Editing a Minibinder Against a Negativicutes Histidine Kinase

The target was a histidine kinase from Negativicutes, possibly just one domain of it.

Target sequence: MDFEKDELQTQILDNMPYGVYCLDPTRTIKYWSKGAEMISGYSAEEMIGRHCYENWLDHIDNQGVHLCKTMCPMTATMFDGKPRKAKVWLKAKNGARVPVLVQTAPLYQDSKIVGAIEYFYQIEDL

Starting binder: ENYFGIDEETEKEYKKAVRKYSKKNKISFEGKSLFFFLLLGAKNGKKNILIDFLKTYPKKVQKETFELFEKTIKDKKLRKEYKKIKKEVLQ

This is the structural model for those sequences.
């Protein structure tokens, strides 16, 4: 069984339980995975092309700080190349607060950072 | 402790600069946030993406951030990088 490389990568991403999205340096969402749709309630059609500073996800940390308008971990990763990990609460389309573990990574093109990637998955508050 | 894994030197520089500037001047929350990322990006040689990022902020916020940098950051290497960034953003 042979796949085109792009077909395989798409199936892997579409079947991940994790939400995945990417930002460019203008803070524009360039990719929104099927997992991101399922966890957040927002479709890729709604999110791609929007800016993270429009505060659709409204990430809040454990101190109640609204991260999308402040010290965003994706933006920090974009500028220093350091991956980050944090527990936050996102605001789903239906208004519910969903606890997630987020992980960030730099997005490279030609060995230069051109954006950032965020992975997230729903966790339980124990 | 550093919530986002920011190096302690950058965080200390940020806090010192903001505290010093705030004694005589008002600065918006957005201006402080943008100043932080300008400092972080300049220190890490990210001029090419910083320019695009800075342009997404209102011009008023950009000017607040530039004034804060100019009045508080004395490091010659950072100032050299900053001047290149500012020229590109304001053209």
């Amino acid at each position: 069984m042979d796949f085109e490389k792009d077909e395989l990568q798409t199936q892997i991403l579409d079947n991940m339980p994790y939400g995945v999205y990417c930002l460019d340096p203008t803070r524009t969402i360039k990719y929104w995975s099927k997992g991101a749709e399922m966890i957040s309630g927002y479709s890729a059609e709604e999110m791609i092309g929007r800016h993270c500073y429009e505060n659709w996800l409204d990430h809040i940390d454990n101190q109640g700080v609204h991260l999308c308008k402040t010290m965003c971990p994706m933006t920090a990763t974009m500028f220093d190349g350091k991956p980050r990990k944090a527990k936050v609460w996102l605001k789903a389309k239906n208004g519910a607060r969903v606890p997630v573990l987020v992980q960030t990574a730099p997005l490279y093109q030609d060995s230069k950072i051109v954006g950032a990637i965020e992975y997230f998955y729903q966790i339980e508050d124990l | 402790e550093n919530y986002f894994g920011i190096d302690e030197e950058t965080e200390k520089e940020y806090k010192k600069a903001v505290r010093k500037y705030s004694k005589k001047n008002k600065i918006s929350f957005e201006g402080k946030s943008l100043f932080f990322f300008l400092l972080l990006g300049a220190k890490n040689g990210k001029k090419n993406i910083l320019i695009d990022f800075l342009k997404t902020y209102p011009k008023k916020v950009q000017k607040e951030t530039f004034e804060l940098f100019e009045k508080t950051i004395k490091d010659k290497k950072l100032r050299k990088e900053y001047k290149k960034i500012k020229k590109e953003v304001l053209q």

All structures and binding outcomes here came from computer predictions, not measurements.

The 91-residue binder sat against the target mainly through its second and third helices. From helix 2, Phe36, Phe37 and Leu40 covered a stretch running from target Met71 to Asp80, while Ser33 hydrogen-bonded to the backbone of target Thr70. From helix 3, Ile49, Leu50 and Phe53 gathered around target Phe79. At the edges, binder Thr56 and Tyr57 hydrogen-bonded to target Arg27, and binder Phe4 rested on target Leu67 and Pro73. Each round edited the incumbent, the best design so far.

Round 1. The edits were Lys26→Pro/Tyr57→Phe/Val61→Ile. Only Tyr57 had steady contact, lying against target Arg27 and hydrogen-bonding to it. When these were introduced, predicted binding declined. No reliable bound structure emerged. Phenylalanine lacks tyrosine's hydroxyl, so a lost hydrogen bond was plausible, though the proline could also have strained the binder's loop.

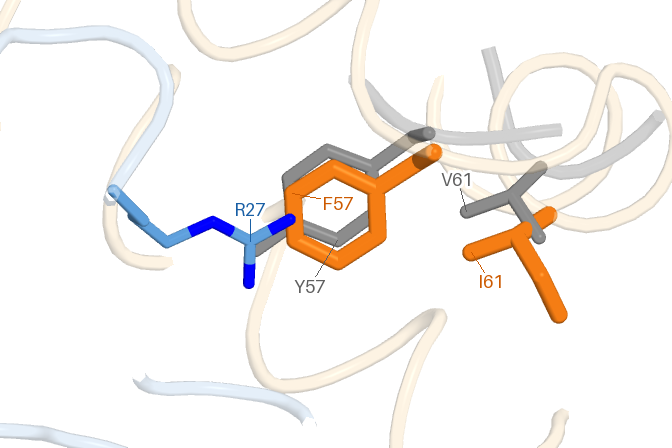
Tyr57→Phe/Val61→Ile near target Arg27, with old side chains gray, new ones orange and target residues blue. Throughout, dashed lines are the polar contacts of just the one model drawn; the description keeps to bonds found in a majority of the models.

Round 2. Next came Phe37→Leu/Thr65→Ile. Phe37 lay across target Met71, Thr75, Ala76 and Phe79, while Thr65 had no lasting contact. Predicted binding by this variant trailed the incumbent's badly. The model could not place it with confidence. Leucine is hydrophobic but lacks a broad, flat ring, and may have left this patch poorly covered.

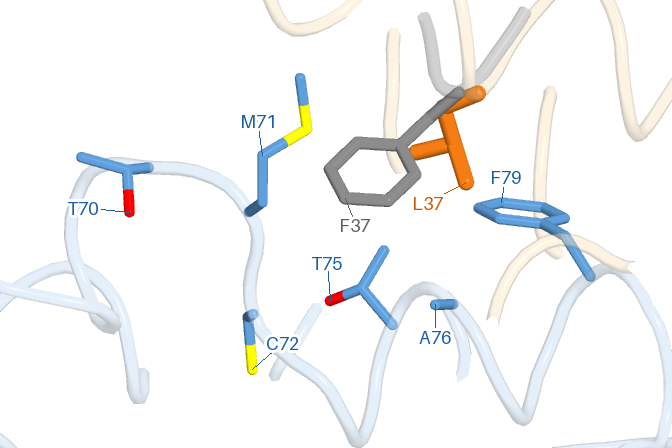
Phe37→Leu overlaid on the incumbent's pose, near target Met71, Thr75, Ala76 and Phe79.

Round 3. In Gly41→Leu/Asn44→His/Phe53→Trp, the glycine had grazed target Phe79, the asparagine had met target Asp80, and the phenylalanine had touched target Arg27, Thr75 and Phe79. After these edits, predicted affinity was much lower. The bound arrangement was uncertain. All three side chains grew, so crowding near target Phe79 seemed likely, with no single edit identifiable as the cause.

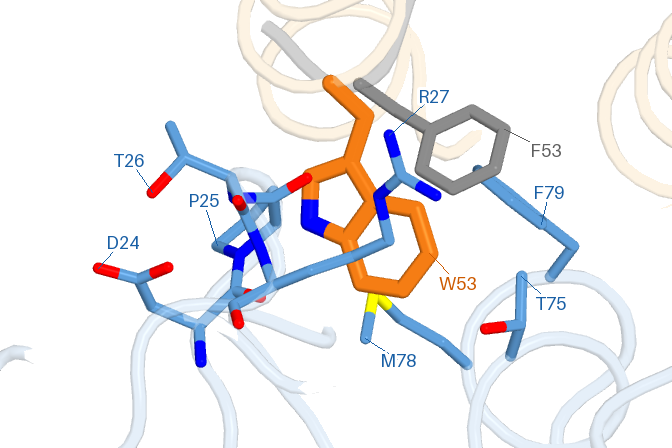
Phe53→Trp overlaid on the incumbent's pose, near target Arg27, Thr75, Met78 and Phe79.

Round 4. Phe36→Tyr changed a ring that rested on target Met71. I'd call it a loser for predicted binding. The tyrosine still touched Met71, so the contacts did not explain the decline. Perhaps its hydroxyl sat in nonpolar surroundings without a hydrogen-bond partner.

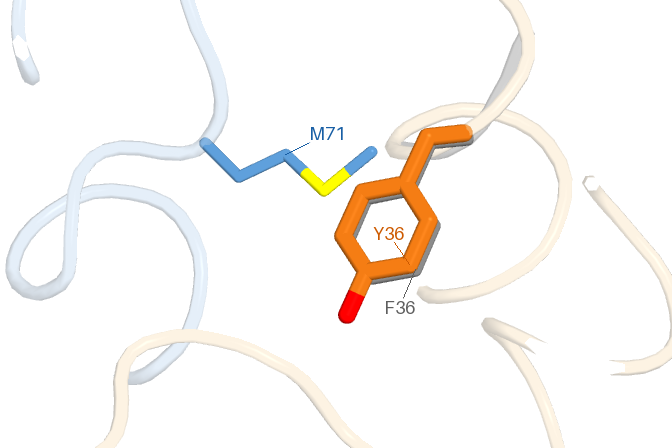
Phe36→Tyr beside target Met71.

Round 5. Phe37→Met/Ile49→Tyr altered both main helices. Phe37 spanned target Met71, Thr75, Ala76 and Phe79, and Ile49 touched target Pro25, Met78 and Phe79. With these introduced, predicted binding fell sharply. No dependable pose was found. Flexible methionine may have been a poor substitute for a rigid ring, or tyrosine too bulky for the isoleucine's site.

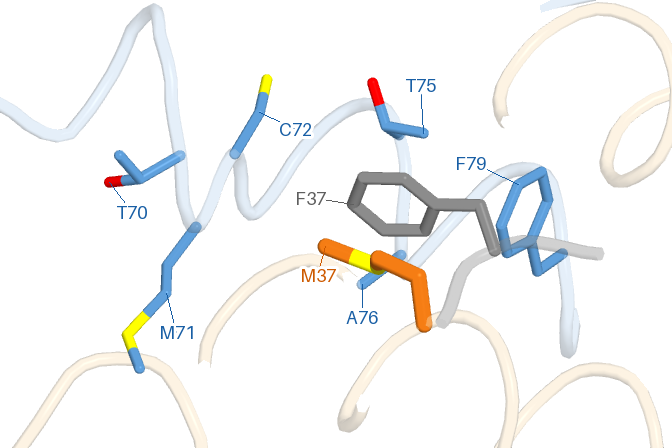
Phe37→Met near target Met71, Thr75, Ala76 and Phe79.

Round 6. Ile6→Val/Ile49→Leu paired a loop residue that skimmed target Arg84 with the isoleucine against target Pro25, Met78 and Phe79. Predicted binding by the variant surpassed the incumbent's, and both edits were kept. Val6 only brushed target Asp80 and Arg84. Leu49 retained Pro25 and Phe79 and, in place of Met78, reached target Ile113 and Val114. Leucine branches farther from the backbone than isoleucine, which probably suited this hydrophobic extension, although it was not tested alone.

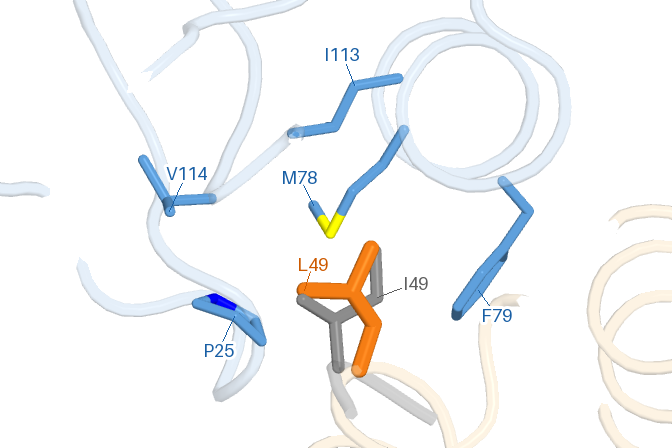
Ile49→Leu among target Pro25, Met78, Phe79, Ile113 and Val114.

Round 7. Glu13→Leu replaced a helix 1 residue with no steady hold on the target. After the edit, predicted affinity was higher, and this variant became the incumbent. Leu13 made no lasting contact either, so any benefit was presumably indirect, perhaps through better packing within the binder.

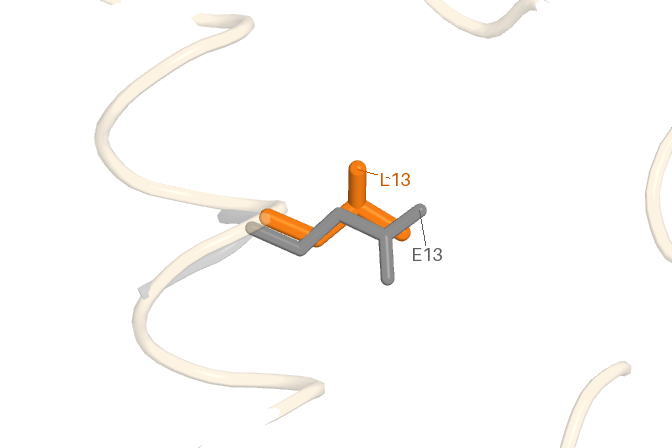
Glu13→Leu, with no target residue close enough to be drawn.

Round 8. Of Phe4→Leu/Leu34→Ala/Asn48→Asp, only the first changed a contacting residue. Phe4 by then touched target Leu67, Met71, Pro73 and Arg84, with a backbone hydrogen bond to Arg84. I'd call the set a winner for predicted binding, and it was carried forward. Leu4 kept that bond, along with Met71 and Pro73, and gave up Leu67 while gaining target Ala76. Ala34 and Asp48 stayed clear of the target, and binder Asp52 lost its packing against target Pro25. The smaller leucine may have settled closer to the target's helix, but the credit belonged to the set.

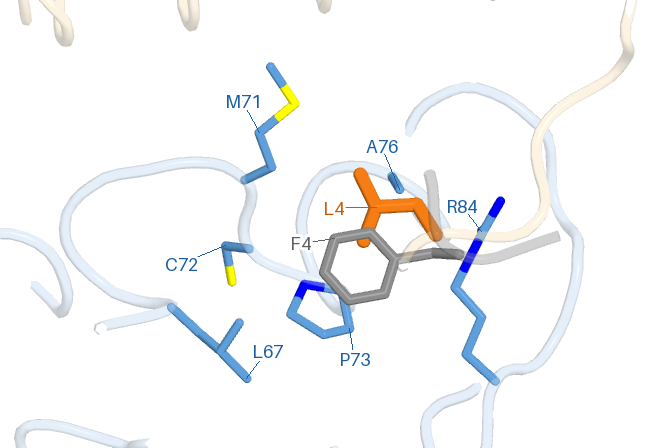
Phe4→Leu near target Leu67, Met71, Pro73, Ala76 and Arg84.

Round 9. The edits were Leu4→Phe/Phe37→Val/Leu50→Val. Leu4 held target Met71, Pro73, Ala76 and Arg84, Phe37 covered its patch from target Met71 to Phe79, and Leu50 also touched Phe79. When these went in, predicted binding dropped steeply. The model settled on no convincing complex. Phe4 had allowed a bound pose earlier, so suspicion fell on the valines, which are short and favor helices less.

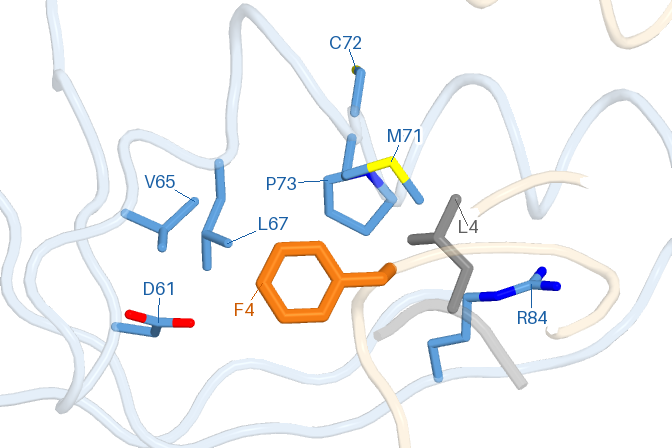
Leu4→Phe near target Leu67, Met71, Pro73 and Arg84.

Round 10. Tyr57→Asp replaced the side chain that both lay against and hydrogen-bonded to target Arg27. The variant's predicted binding trailed the incumbent's. Asp57 did form a salt bridge with Arg27, and binder Phe29 gained contact with target Thr70. A charge pair exposed to water is often worth little, and this one apparently did not replace a ring lying against the arginine.

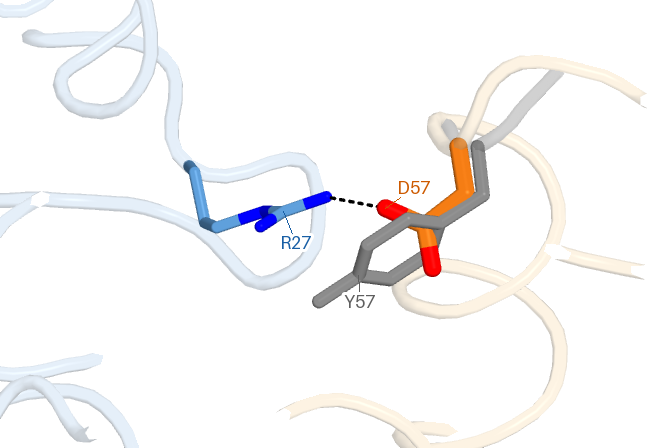
Tyr57→Asp beside target Arg27.

Round 11. Leu4→Phe/Phe37→Leu/Leu49→Ile changed the contacts with target Met71, Pro73, Ala76 and Arg84 (Leu4), the patch from Met71 to Phe79 (Phe37), and Pro25, Phe79 and Ile113 (Leu49). Afterward, predicted affinity was far lower. No trustworthy pose remained. Two edits merely restored starting residues, which pointed toward the loss of Phe37, as in round 2.

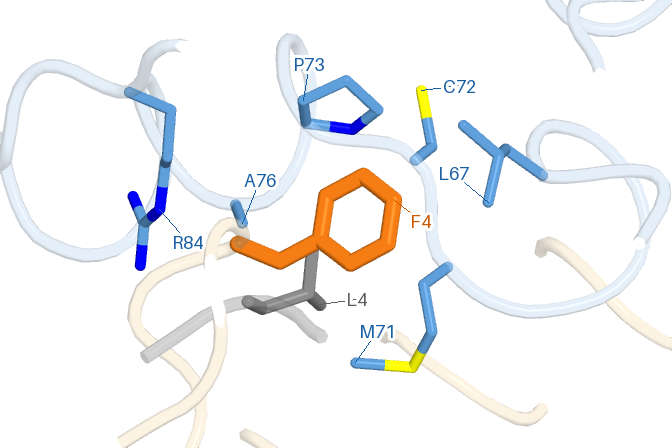
Leu4→Phe near target Met71, Pro73, Ala76 and Arg84.

Round 12. In Phe29→Glu/Asp52→Pro/Pro58→Ser, only Asp52 had been in contact, and faintly, with target Pro25 and Thr26. I'd count this a winner for predicted binding, and all three edits stayed. Pro52 packed against Pro25, and binder Leu49 regained target Met78 and Val114, while Glu29 and Ser58 made no steady contact. A compact nonpolar ring plausibly suited Pro25 better than a carboxylate, and may have adjusted helix 3, though the other edits could have contributed.

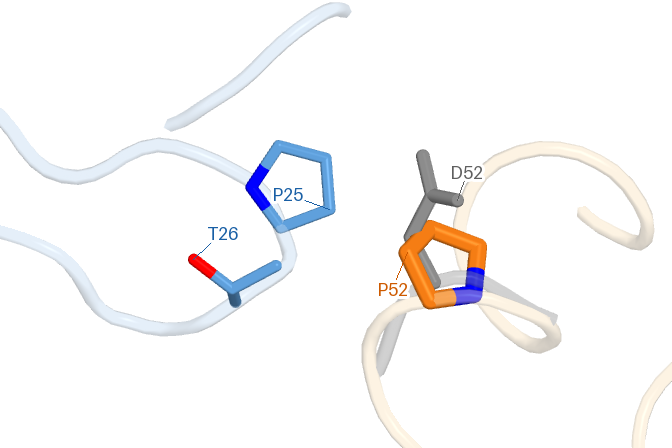
Asp52→Pro beside target Pro25 and Thr26.

Round 13. Gly31→Ala/Phe37→Leu/Lys46→Gly combined a position lacking steady contact with two that touched target Phe79, Phe37 also meeting target Met71, Thr75 and Ala76. Once these were introduced, predicted binding declined greatly. The binder's placement was unresolved, as in each earlier variant carrying Leu37. Removing the lysine side chain may have uncovered Phe79 further.

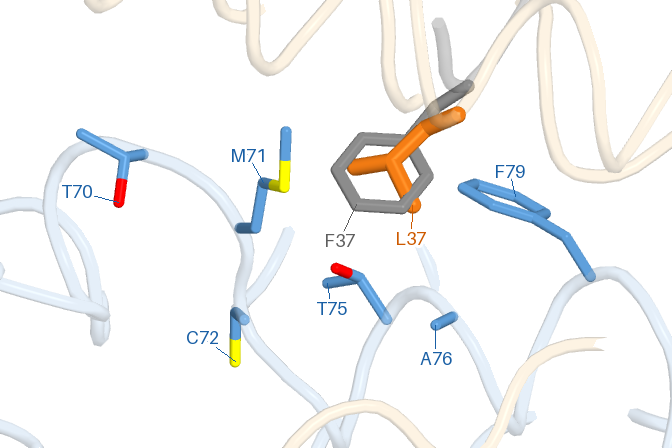
Phe37→Leu near target Met71, Thr75, Ala76 and Phe79.

Round 14. The set was Asn44→Arg/Leu49→Val/Phe53→Tyr. Asn44 met target Asp80, Leu49 touched target Pro25, Met78, Phe79, Ile113 and Val114, and Phe53 lay against target Arg27, Thr75 and Phe79. Predicted binding fell far behind the incumbent's. Arg44 only grazed Phe79 and Asp80, forming no salt bridge, and Val49 no longer reached Ile113 or Val114. The new tyrosine kept its neighbors, but binder Leu40 lost target Ala76 and Asp80, and binder Tyr57 lost its hydrogen bond to Arg27. Such scattered losses suggested that the whole interface had loosened.

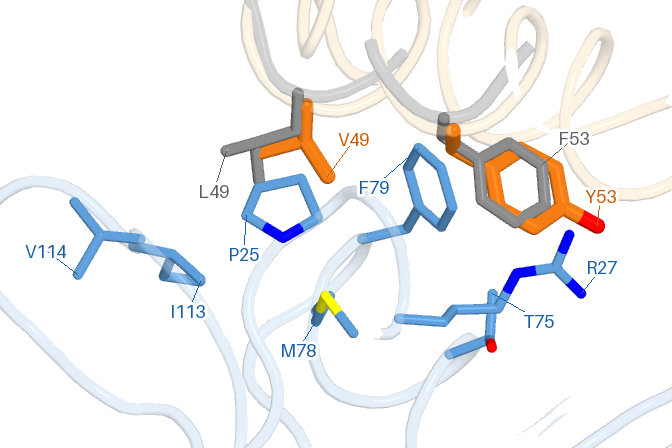
Leu49→Val/Phe53→Tyr near target Pro25, Arg27, Thr75, Phe79, Ile113 and Val114.

Round 15. Leu40→Val/Leu49→Phe/Leu50→Arg replaced three leucines bordering target Phe79. Leu40 also touched target Ala76 and Asp80, and Leu49 extended to target Ile113 and Val114. After these edits, predicted affinity was much lower. The model offered no credible complex. Shortening one side chain, enlarging another and charging the third probably spoiled the hydrophobic enclosure of Phe79.

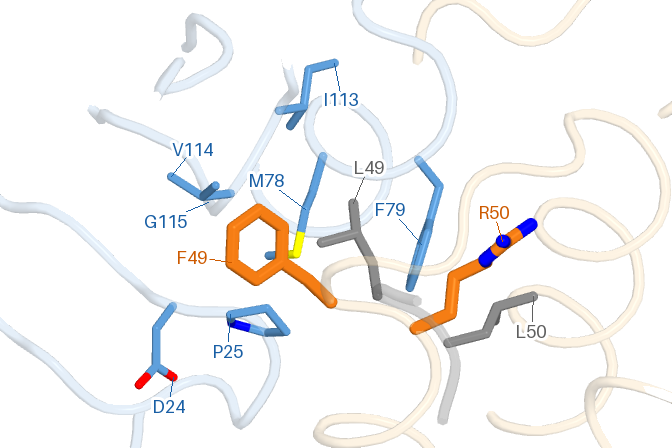
Leu49→Phe/Leu50→Arg overlaid on the incumbent's pose, near target Pro25, Met78, Phe79 and Ile113.

Round 16. In Val6→Asn/Phe37→Ile/Lys46→Gln, Val6 had brushed target Asp80, Lys82 and Arg84, Phe37 had spanned target Met71 to Phe79, and Lys46 had leaned on Phe79. I'd call the combination a loser for predicted binding. Asn6 hydrogen-bonded to Arg84 and Gln46 stayed on Phe79. Ile37 kept target Thr75, Ala76 and Phe79 but missed Met71, while binder Leu4 lost target Pro73 and Ala76, and binder Pro52 lost target Pro25. The new hydrogen bond seemingly could not repay the lost packing. This was the only replacement of Phe37 to retain a clear pose, for reasons the contacts left open.

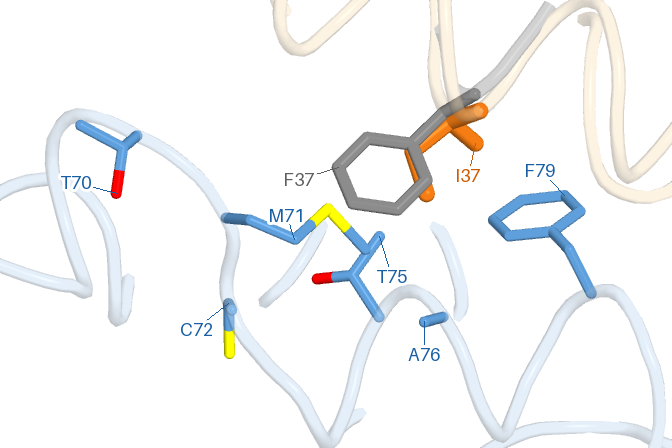
Phe37→Ile near target Met71, Thr75, Ala76 and Phe79.

Round 17. Asp7→Glu/Phe53→Ile/Tyr57→Asp changed a residue that skimmed target Lys82 and both rings against target Arg27, of which Phe53 also touched target Thr75 and Phe79. With these in place, predicted binding declined severely. No well-defined complex emerged. Asp57 alone had cost less in round 10, so losing the Phe53 ring probably added to the damage.

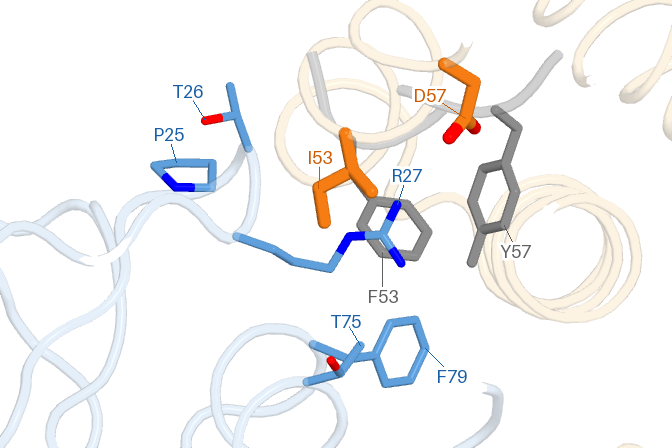
Phe53→Ile/Tyr57→Asp near target Arg27, Thr75 and Phe79.

Round 18. Pro52→Tyr enlarged the residue resting on target Pro25. Predicted binding by the variant fell short of the incumbent's. Tyr52 touched target Pro25 and Thr26, but binder Leu49 lost target Met78 and Val114, and binder Leu4 lost target Ala76. The large ring may have gained its edge contact by nudging the binder out of its seat.

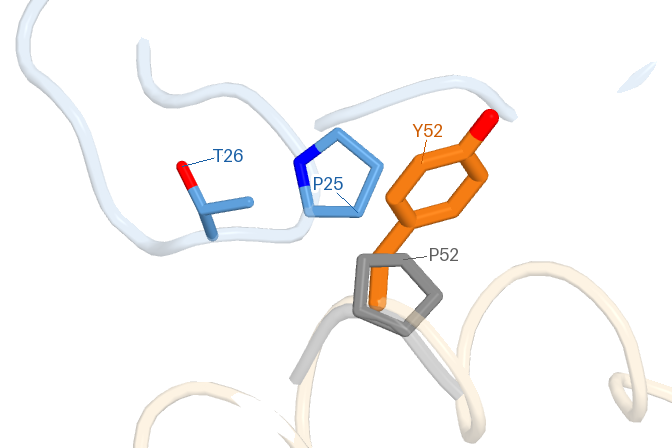
Pro52→Tyr beside target Pro25 and Thr26.

The best design overall came from round 12 and carried Phe4→Leu/Ile6→Val/Glu13→Leu/Phe29→Glu/Leu34→Ala/Asn48→Asp/Ile49→Leu/Asp52→Pro/Pro58→Ser. Its interface was modelled with confidence, and its predicted binding was far better than the starting design's.

Final binder: ENYLGVDEETEKLYKKAVRKYSKKNKISEEGKSAFFFLLLGAKNGKKDLLIPFLKTYSKKVQKETFELFEKTIKDKKLRKEYKKIKKEVLQ

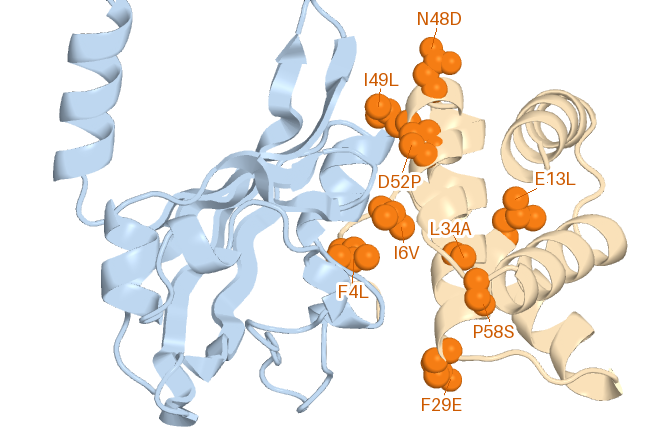
The final complex, with the target pale blue, the binder pale orange and side chains that differ from the start as orange spheres.

For this target, the predictions favor close hydrophobic packing around its Phe79 and Met71. Binder Phe37 bridged the two, and Phe53 linked Phe79 to target Arg27. Every variant replacing either ring fared worse, although always alongside other edits. Leucines at binder positions 40, 49 and 50 completed the enclosure, with Leu49 reaching target Ile113 and Val114.

At the edges, the predictions favor binder Phe36 over tyrosine against target Met71, Tyr57 over aspartate against target Arg27, and compact Pro52 over tyrosine against target Pro25. Binder Leu4, with its backbone bond to target Arg84, belonged to an improving set, and Leu13 helped without steady target contact. The hydrogen bonds from binder Ser33 and Thr56 were present in both the starting and final designs but went untested.

The predictions argue against shrinking, enlarging or charging the side chains around target Phe79, and against giving up snug nonpolar packing for a salt bridge or hydrogen bond at the rim.